Recognition of the HigB toxin by a minibinder

The site considered here, on the HigB toxin protein from Actinomycetes, is a largely helical surface where nonpolar side chains lie among charges of both signs. A binder must cover the nonpolar area while giving nearby charged groups partners to replace the water they lose.

Target sequence: MQIEYGDEDLRRLAEDRDITSLRWERAVIAAYRKKLQIVDGAMDMRDLRAMRSVGLERIDTGSAENCYSIRLNEGYRLAFALRLEDADLVVVVLELVDVSVKGGVR

Starting design, an 89-residue minibinder: GETITLPPGMTASEIKKISLEAIKKVLNLDISLDDVEVDFEERRRKGERQLRFKFKLSDGLSVFVFYKDNRLLIFDDDDDNLFVRKIEQ

In silico complex, binder last:
């Protein structure tokens, strides 16, 4: 799928493997880069749904926005919006969400 | 994460064979190739050829292979560290 970025640091981390950031631990950045390769290679959302380790979830914000998350590791998820542009699916990377504080099941 | 670059013009059967050989070698699995079930899909999008293989290995382990732009991306359905194990061989 095509990938766009709503966060400049996440874009730079995706486009240059030698760049680092103080916003996240190295393990989180490594997981983010790995999952972006999966999103880039996937044909559509069906490929993401088929993968158990991806842990695709819809974010219910009570709006008509098509927001989803996928699992990075035990403590973080990648949040993105899905946009359709001339029959192309575009994943818009929004943020890395710390879910370790929420204490949720999974 | 690392990709495998392939020569242009390979058939789906050739890509499948190379993918299976890479998975067996990288995972250091002692499995019979006859025991591998495969789920395969091919698409063309804007003239771009894309393939997806899901190899169902023994013990419920699945490995996905995405083919795009003459490159393979190989990863584990149950463990997101598959590329790390491949690098360490």

Every effect reported here rests on a computed assessment of a predicted structure, so neither structures nor outcomes are measured.

The starting design presents a face of β-strands. Its F64, F66 and F75 lie against target residues I38, G41, A42, A50 and M51, and the polar target residues D40, D44, R46, D47, R52 and S53 lie around this patch. Substitutions always refer to the binder. Each variant is made from, and compared with, the best design so far, called the incumbent.

1. F64Q+K68E+D77Q is predicted to be severely damaging. No reliable bound arrangement emerges, so only the original contacts offer clues. F64 covers target A50 and M51, K68 pairs with target D40, and D77 binds the side chain of target R52 and the nearby backbone. The variant removes an aromatic ring, reverses one charge and neutralizes another, and any of these could be responsible.

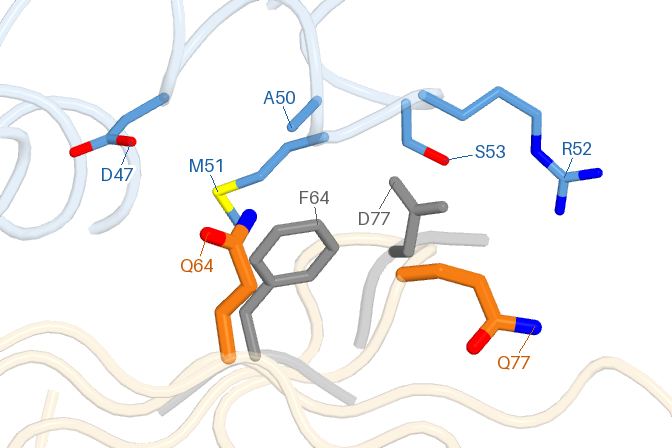
D77Q and F64Q near target D47, A50, M51, R52 and S53, with old side chains gray, new ones orange and target residues blue. These views use one predicted model apiece and draw its polar contacts as dashes; some don't hold up in repeat predictions, and the text doesn't count them.

2. R52K leaves predicted binding essentially unchanged. The arginine, in the binder's third strand, only grazes target M43 and D47, whereas lysine rests against D47 and forms a salt bridge with it. Binder F64 meanwhile loses touch with target A50, which may offset the gain. The starting design remains the incumbent.

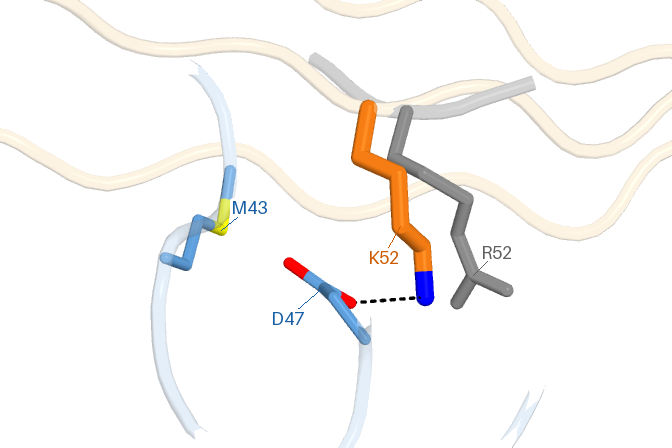
R52K beside target M43 and D47.

3. L73Q is predicted to be tolerated, with no clear gain, and is not kept. Leucine in the fifth strand lies against target Q37; glutamine merely brushes Q37 and G41, while binder R52 settles against target D47. The leucine contact appears to contribute little, as might be expected when its partner is polar.

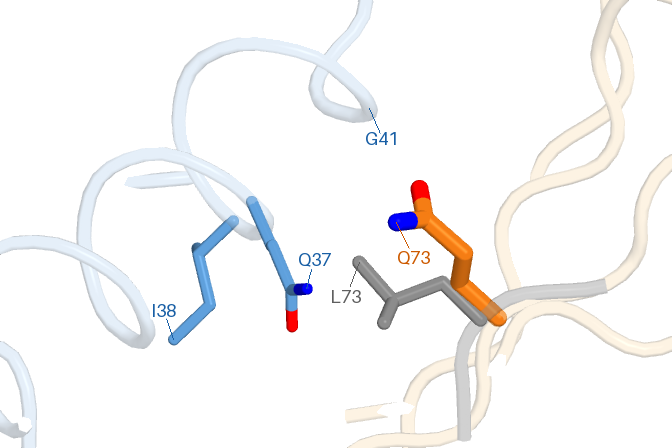
L73Q with target Q37, I38 and G41.

4. With E2Y+R43L+D77E, the modelled interface deteriorates. Y2 forfeits a salt bridge to target R17, and L43 still touches target M43 but cannot pair with D44. E77 keeps only a backbone hydrogen bond to target S53, losing the contacts with R52. Glutamate has the charge of aspartate but an extra methylene, which may misplace the carboxylate, although its share of the loss is uncertain.

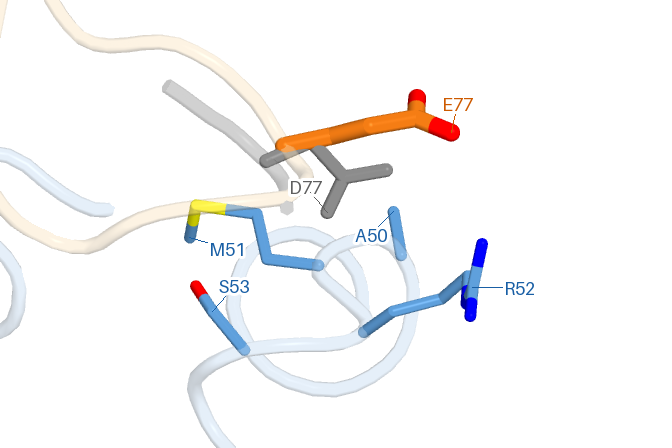
D77E near target A50, M51, R52 and S53.

5. E2D+F66N+L73T comes out far behind in the prediction, without a credible complex. In the incumbent, F66 of the fourth strand spans target I38, G41, A42, D47 and M51, and a small polar amide would cover that surface poorly. This is a plausible cause, but the binder residues facing target R17 and Q37 are shortened as well.

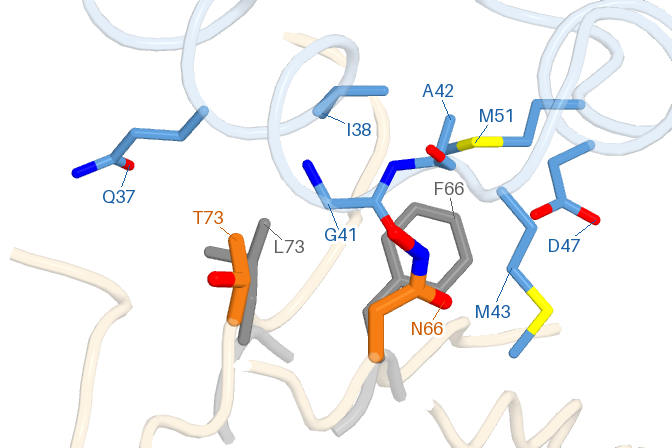
F66N and L73T opposite target Q37, I38, G41, A42, M43, D47 and M51.

6. F66L+L73F+F75L is predicted to diminish binding sharply, and the binder again finds no dependable placement. All three positions stay hydrophobic, but the two rings that meet target I38 and M51 give way to smaller, branched side chains, while a new ring appears at the position facing Q37. Shape therefore seems to matter in addition to nonpolar character.

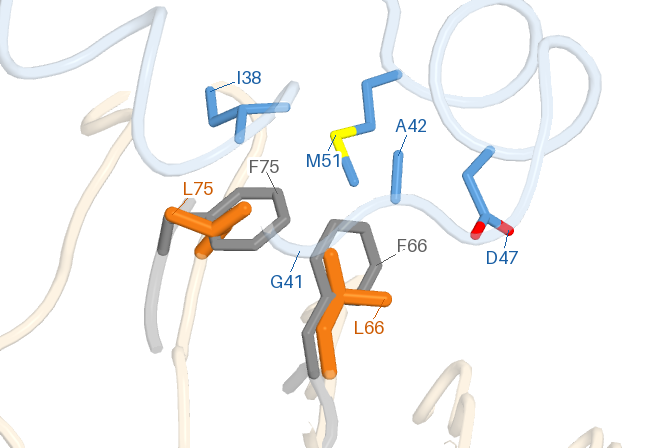
F66L and F75L opposite target I38, G41, A42, D47 and M51.

7. E41R is predicted to be advantageous and becomes the incumbent. Glutamate in the second strand forms a salt bridge with target R46. Arginine instead pairs with both D44 and D47 and lays its long side chain against M43 and R46. Binder R43 gives up its own bridge to D44 and is no longer close to R46. Engaging two carboxylates, with added packing, apparently outweighs placing R41 near a like charge.

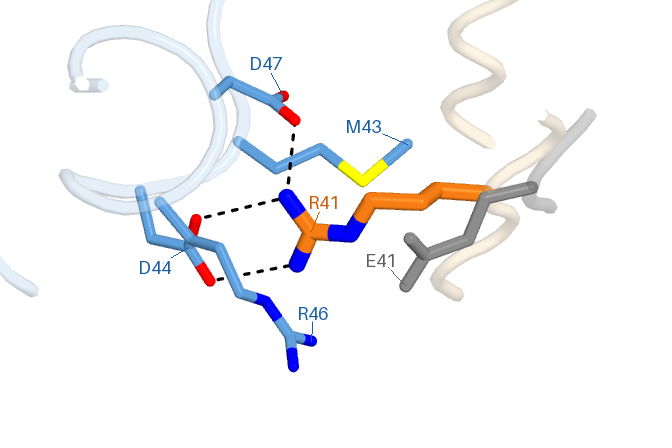
E41R among target M43, D44, R46 and D47.

8. Predicted binding is much weaker for E42K+K46A+F66I, which yields no trustworthy complex. E42 has little contact with the target, but alanine at 46 cannot keep the loop's salt bridge to target D88. Isoleucine at 66, branched close to the backbone, may fail to cover the surface from target I38 to M51. These effects cannot be separated.

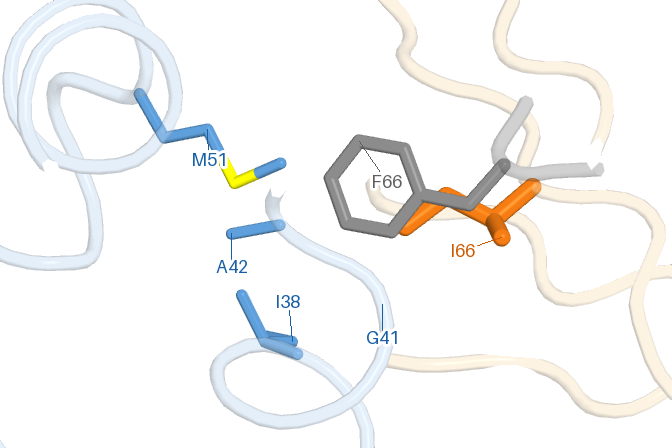
I38, G41, A42 and M51 of the target around F66I.

9. The modelled interface improves with R45H+Q50E+F66M, and all three substitutions are carried forward. H45 makes a hydrogen bond to target D88 in place of arginine's salt bridge and contacts with A87. E50 largely withdraws from target M43. M66 preserves the packing on target I38, G41, A42 and M51, suggesting that a long, flexible side chain can substitute for the ring. Binder D79 also gains a salt bridge to target K35, but no single change can be credited.

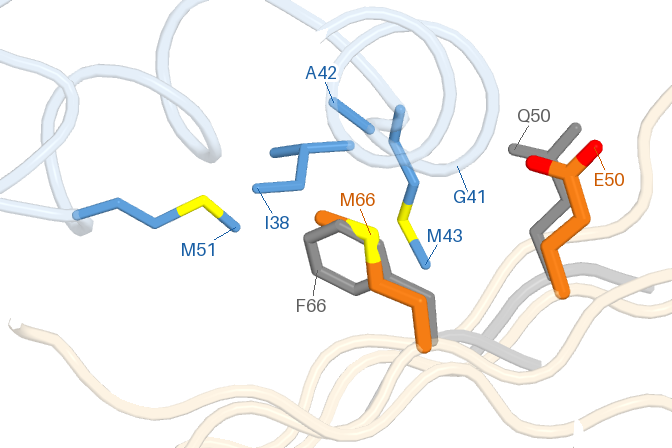
F66M and Q50E with target I38, G41, A42, M43 and M51.

10. R41Q+D77W is predicted to be very damaging, and no convincing complex forms. Glutamine lacks the charge with which R41 holds target D44 and D47. Tryptophan puts a bulky ring where a compact carboxylate meets target R52 and S53. Two separate polar networks are thus disturbed at once, and either loss might be enough.

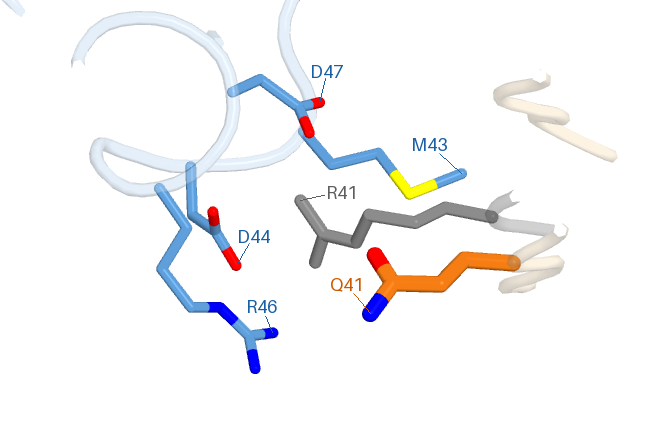
R41Q facing target M43, D44, R46 and D47.

11. R43Y alone makes predicted binding far weaker. In the incumbent, this second-strand arginine lies along target M43 and hydrogen-bonds to its backbone. With tyrosine there is no reliable complex to inspect. A rigid ring may be unable to reproduce both contacts, and the lost positive charge may also matter near target D44 and D47.

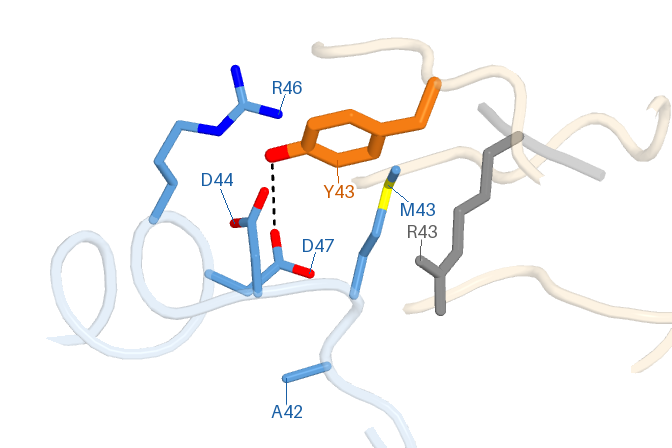
R43Y near target A42, M43, D44, R46 and D47.

12. G60R+F75T+D77A falls behind the incumbent in the prediction. R60 finds no lasting partner where glycine grazed target R52. T75 only skims target I38 and no longer reaches M51, and A77 loses the whole network with target R52 and S53. Reduced nonpolar cover and missing polar contacts probably both contribute.

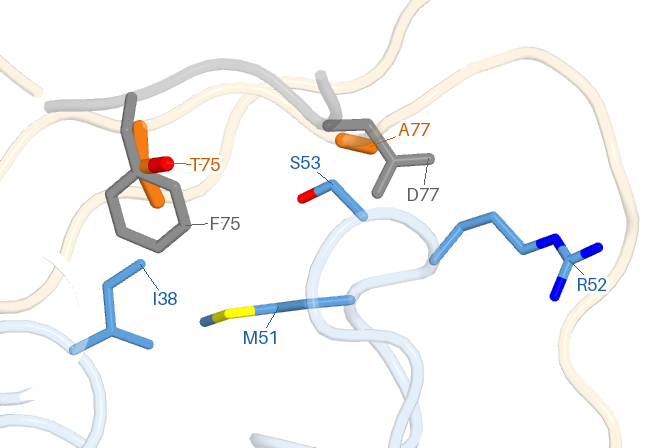
D77A and F75T across from target I38, M51, R52 and S53.

13. P8K+M66F is predicted to boost binding and becomes the incumbent. Loop position 8 makes no steady target contact with either residue. The restored F66 covers target G41, A42 and M51, though not I38. Binder D77 shifts its packing from target R52 to M51 and adds a hydrogen bond to S53, while D80 replaces D79 as the partner of target K35. The ring may seat the binder better, but an indirect effect of P8K cannot be excluded.

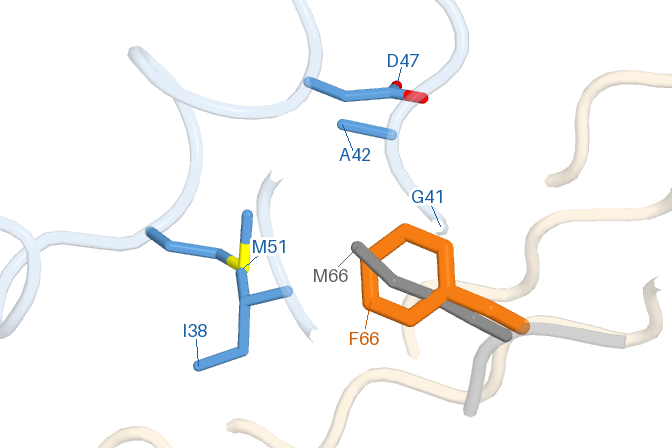
M66F against target I38, G41, A42, D47 and M51.

14. Under E42Q+D80S the modelled interface deteriorates. Position 42 remains at the fringe of target M43. D80, in the sixth strand, forms salt bridges with target K34 and K35, hydrogen-bonds to K34 through its backbone and touches S53; serine retains only a glancing contact with K34. Losing an acid beside two lysines is the likelier explanation, though it is not tested alone.

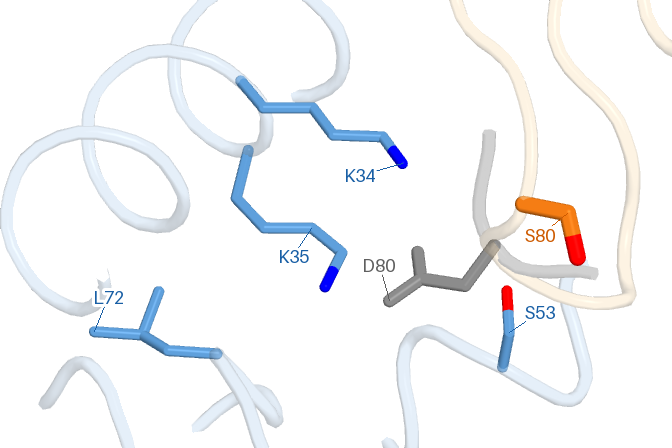
D80S near target K34, K35, S53 and L72.

15. I31V+F83Y+E88L comes out ahead in the prediction and is adopted. None of these positions, one in a loop and two in the sixth strand, makes steady contact with the target before or after. The contacts do not explain the gain, which might arise within the binder's own fold.

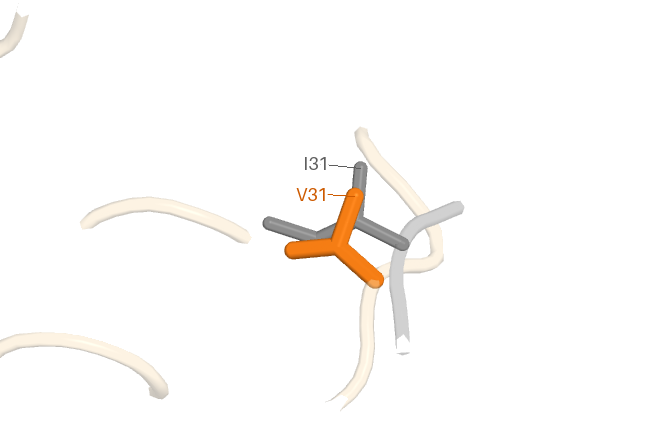
I31V, with no target residue close enough to be drawn.

16. I4A+S62K is predicted to diminish binding. Position 4, in the first strand, stays clear of the target. Serine at 62 has no steady partner either, but lysine brings a positive charge close to target R52, and binder K46 loses its salt bridge to target D88. Repulsion may contribute, as may looser packing within the binder after I4A.

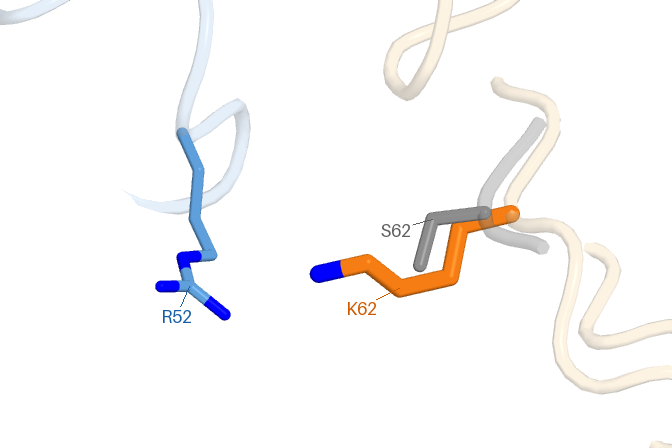
S62K beside target R52.

17. For I4A+T11S+S62K, predicted binding is much weaker. None of the three positions holds a steady target contact, so repulsion between K62 and target R52 cannot be a general explanation. Binder R41 loses its packing on target R46, and D77 loses a hydrogen bond to the target S53 backbone. Only the loop substitution T11S distinguishes this from variant 16, and the contacts leave the size of the drop unexplained.

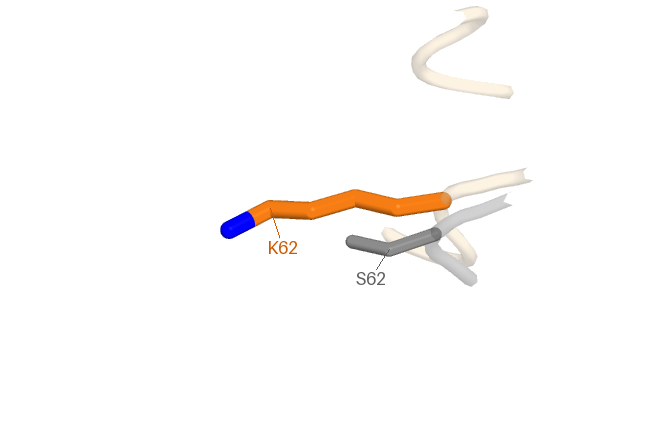
S62K, with no target residue within drawing range.

18. L51I+K68H+D69A is predicted to be strongly damaging. Position 51 scarcely meets target M43 in either form. A69 removes a negative charge near target D40, which should help, but H68 loses both the salt bridge and the hydrogen bond to the backbone of D40. Histidine, shorter and mostly neutral, is probably a poor substitute for lysine here, consistent with variant 1, although neither variant isolates this position.

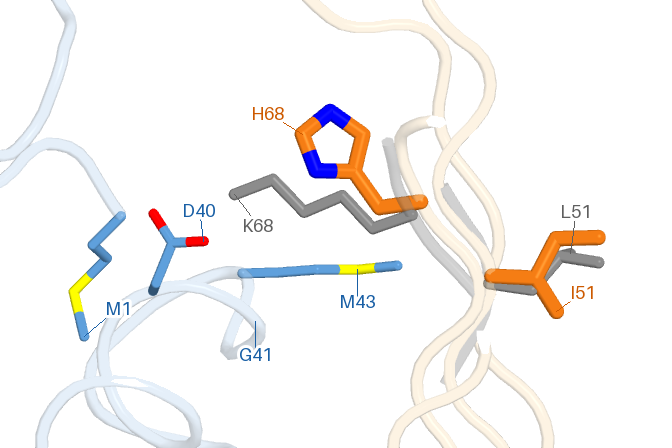
K68H and L51I with target M1, D40, G41 and M43.

The best design overall is variant 15, which carries P8K, I31V, E41R, R45H, Q50E, F83Y and E88L. Its interface is predicted with confidence, and it comes out far ahead of the starting design in the prediction.

Final sequence: GETITLPKGMTASEIKKISLEAIKKVLNLDVSLDDVEVDFRERRHKGERELRFKFKLSDGLSVFVFYKDNRLLIFDDDDDNLYVRKILQ

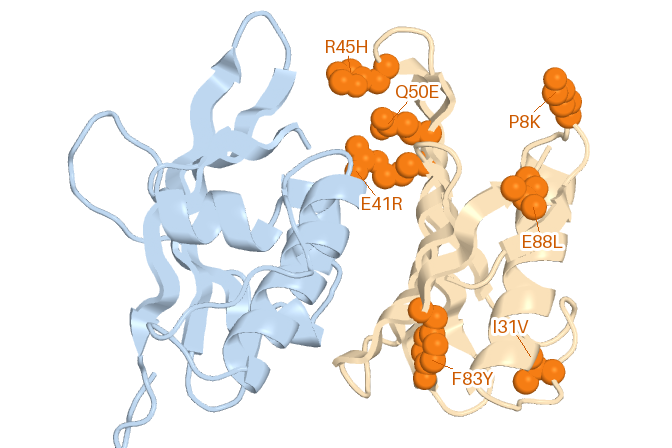
The final complex, with the target pale blue, the binder pale orange and the side chains that differ from the start as orange spheres.

The predictions favor a broad hydrophobic center, with phenylalanines at binder positions 64, 66 and 75 covering target I38, G41, A42, A50 and M51. Methionine can serve at 66. Binder L73 and L82 extend the cover toward target Q37, and 73 also tolerates glutamine.

Around that center, they favor charges matched to the local surface. The clearest evidence, from single substitutions, supports arginine at 41 for target D44 and D47, and arginine over tyrosine at 43 along target M43. Combined substitutions point to lysine at 68 for target D40, aspartate at 77 for target R52 and S53, and aspartate at 80 for target K34 and K35. Binder H45 and K46 engage target D88, and binder position 52 accepts either arginine or lysine opposite target D47.

The predictions disfavor variants that put polar or smaller branched side chains in the aromatic center, replace D77 even with glutamate, or remove the charge at 41, 68 or 80. They also counsel care away from the interface, since combinations such as I4A+S62K can weaken predicted binding without replacing any residue in steady contact with the target.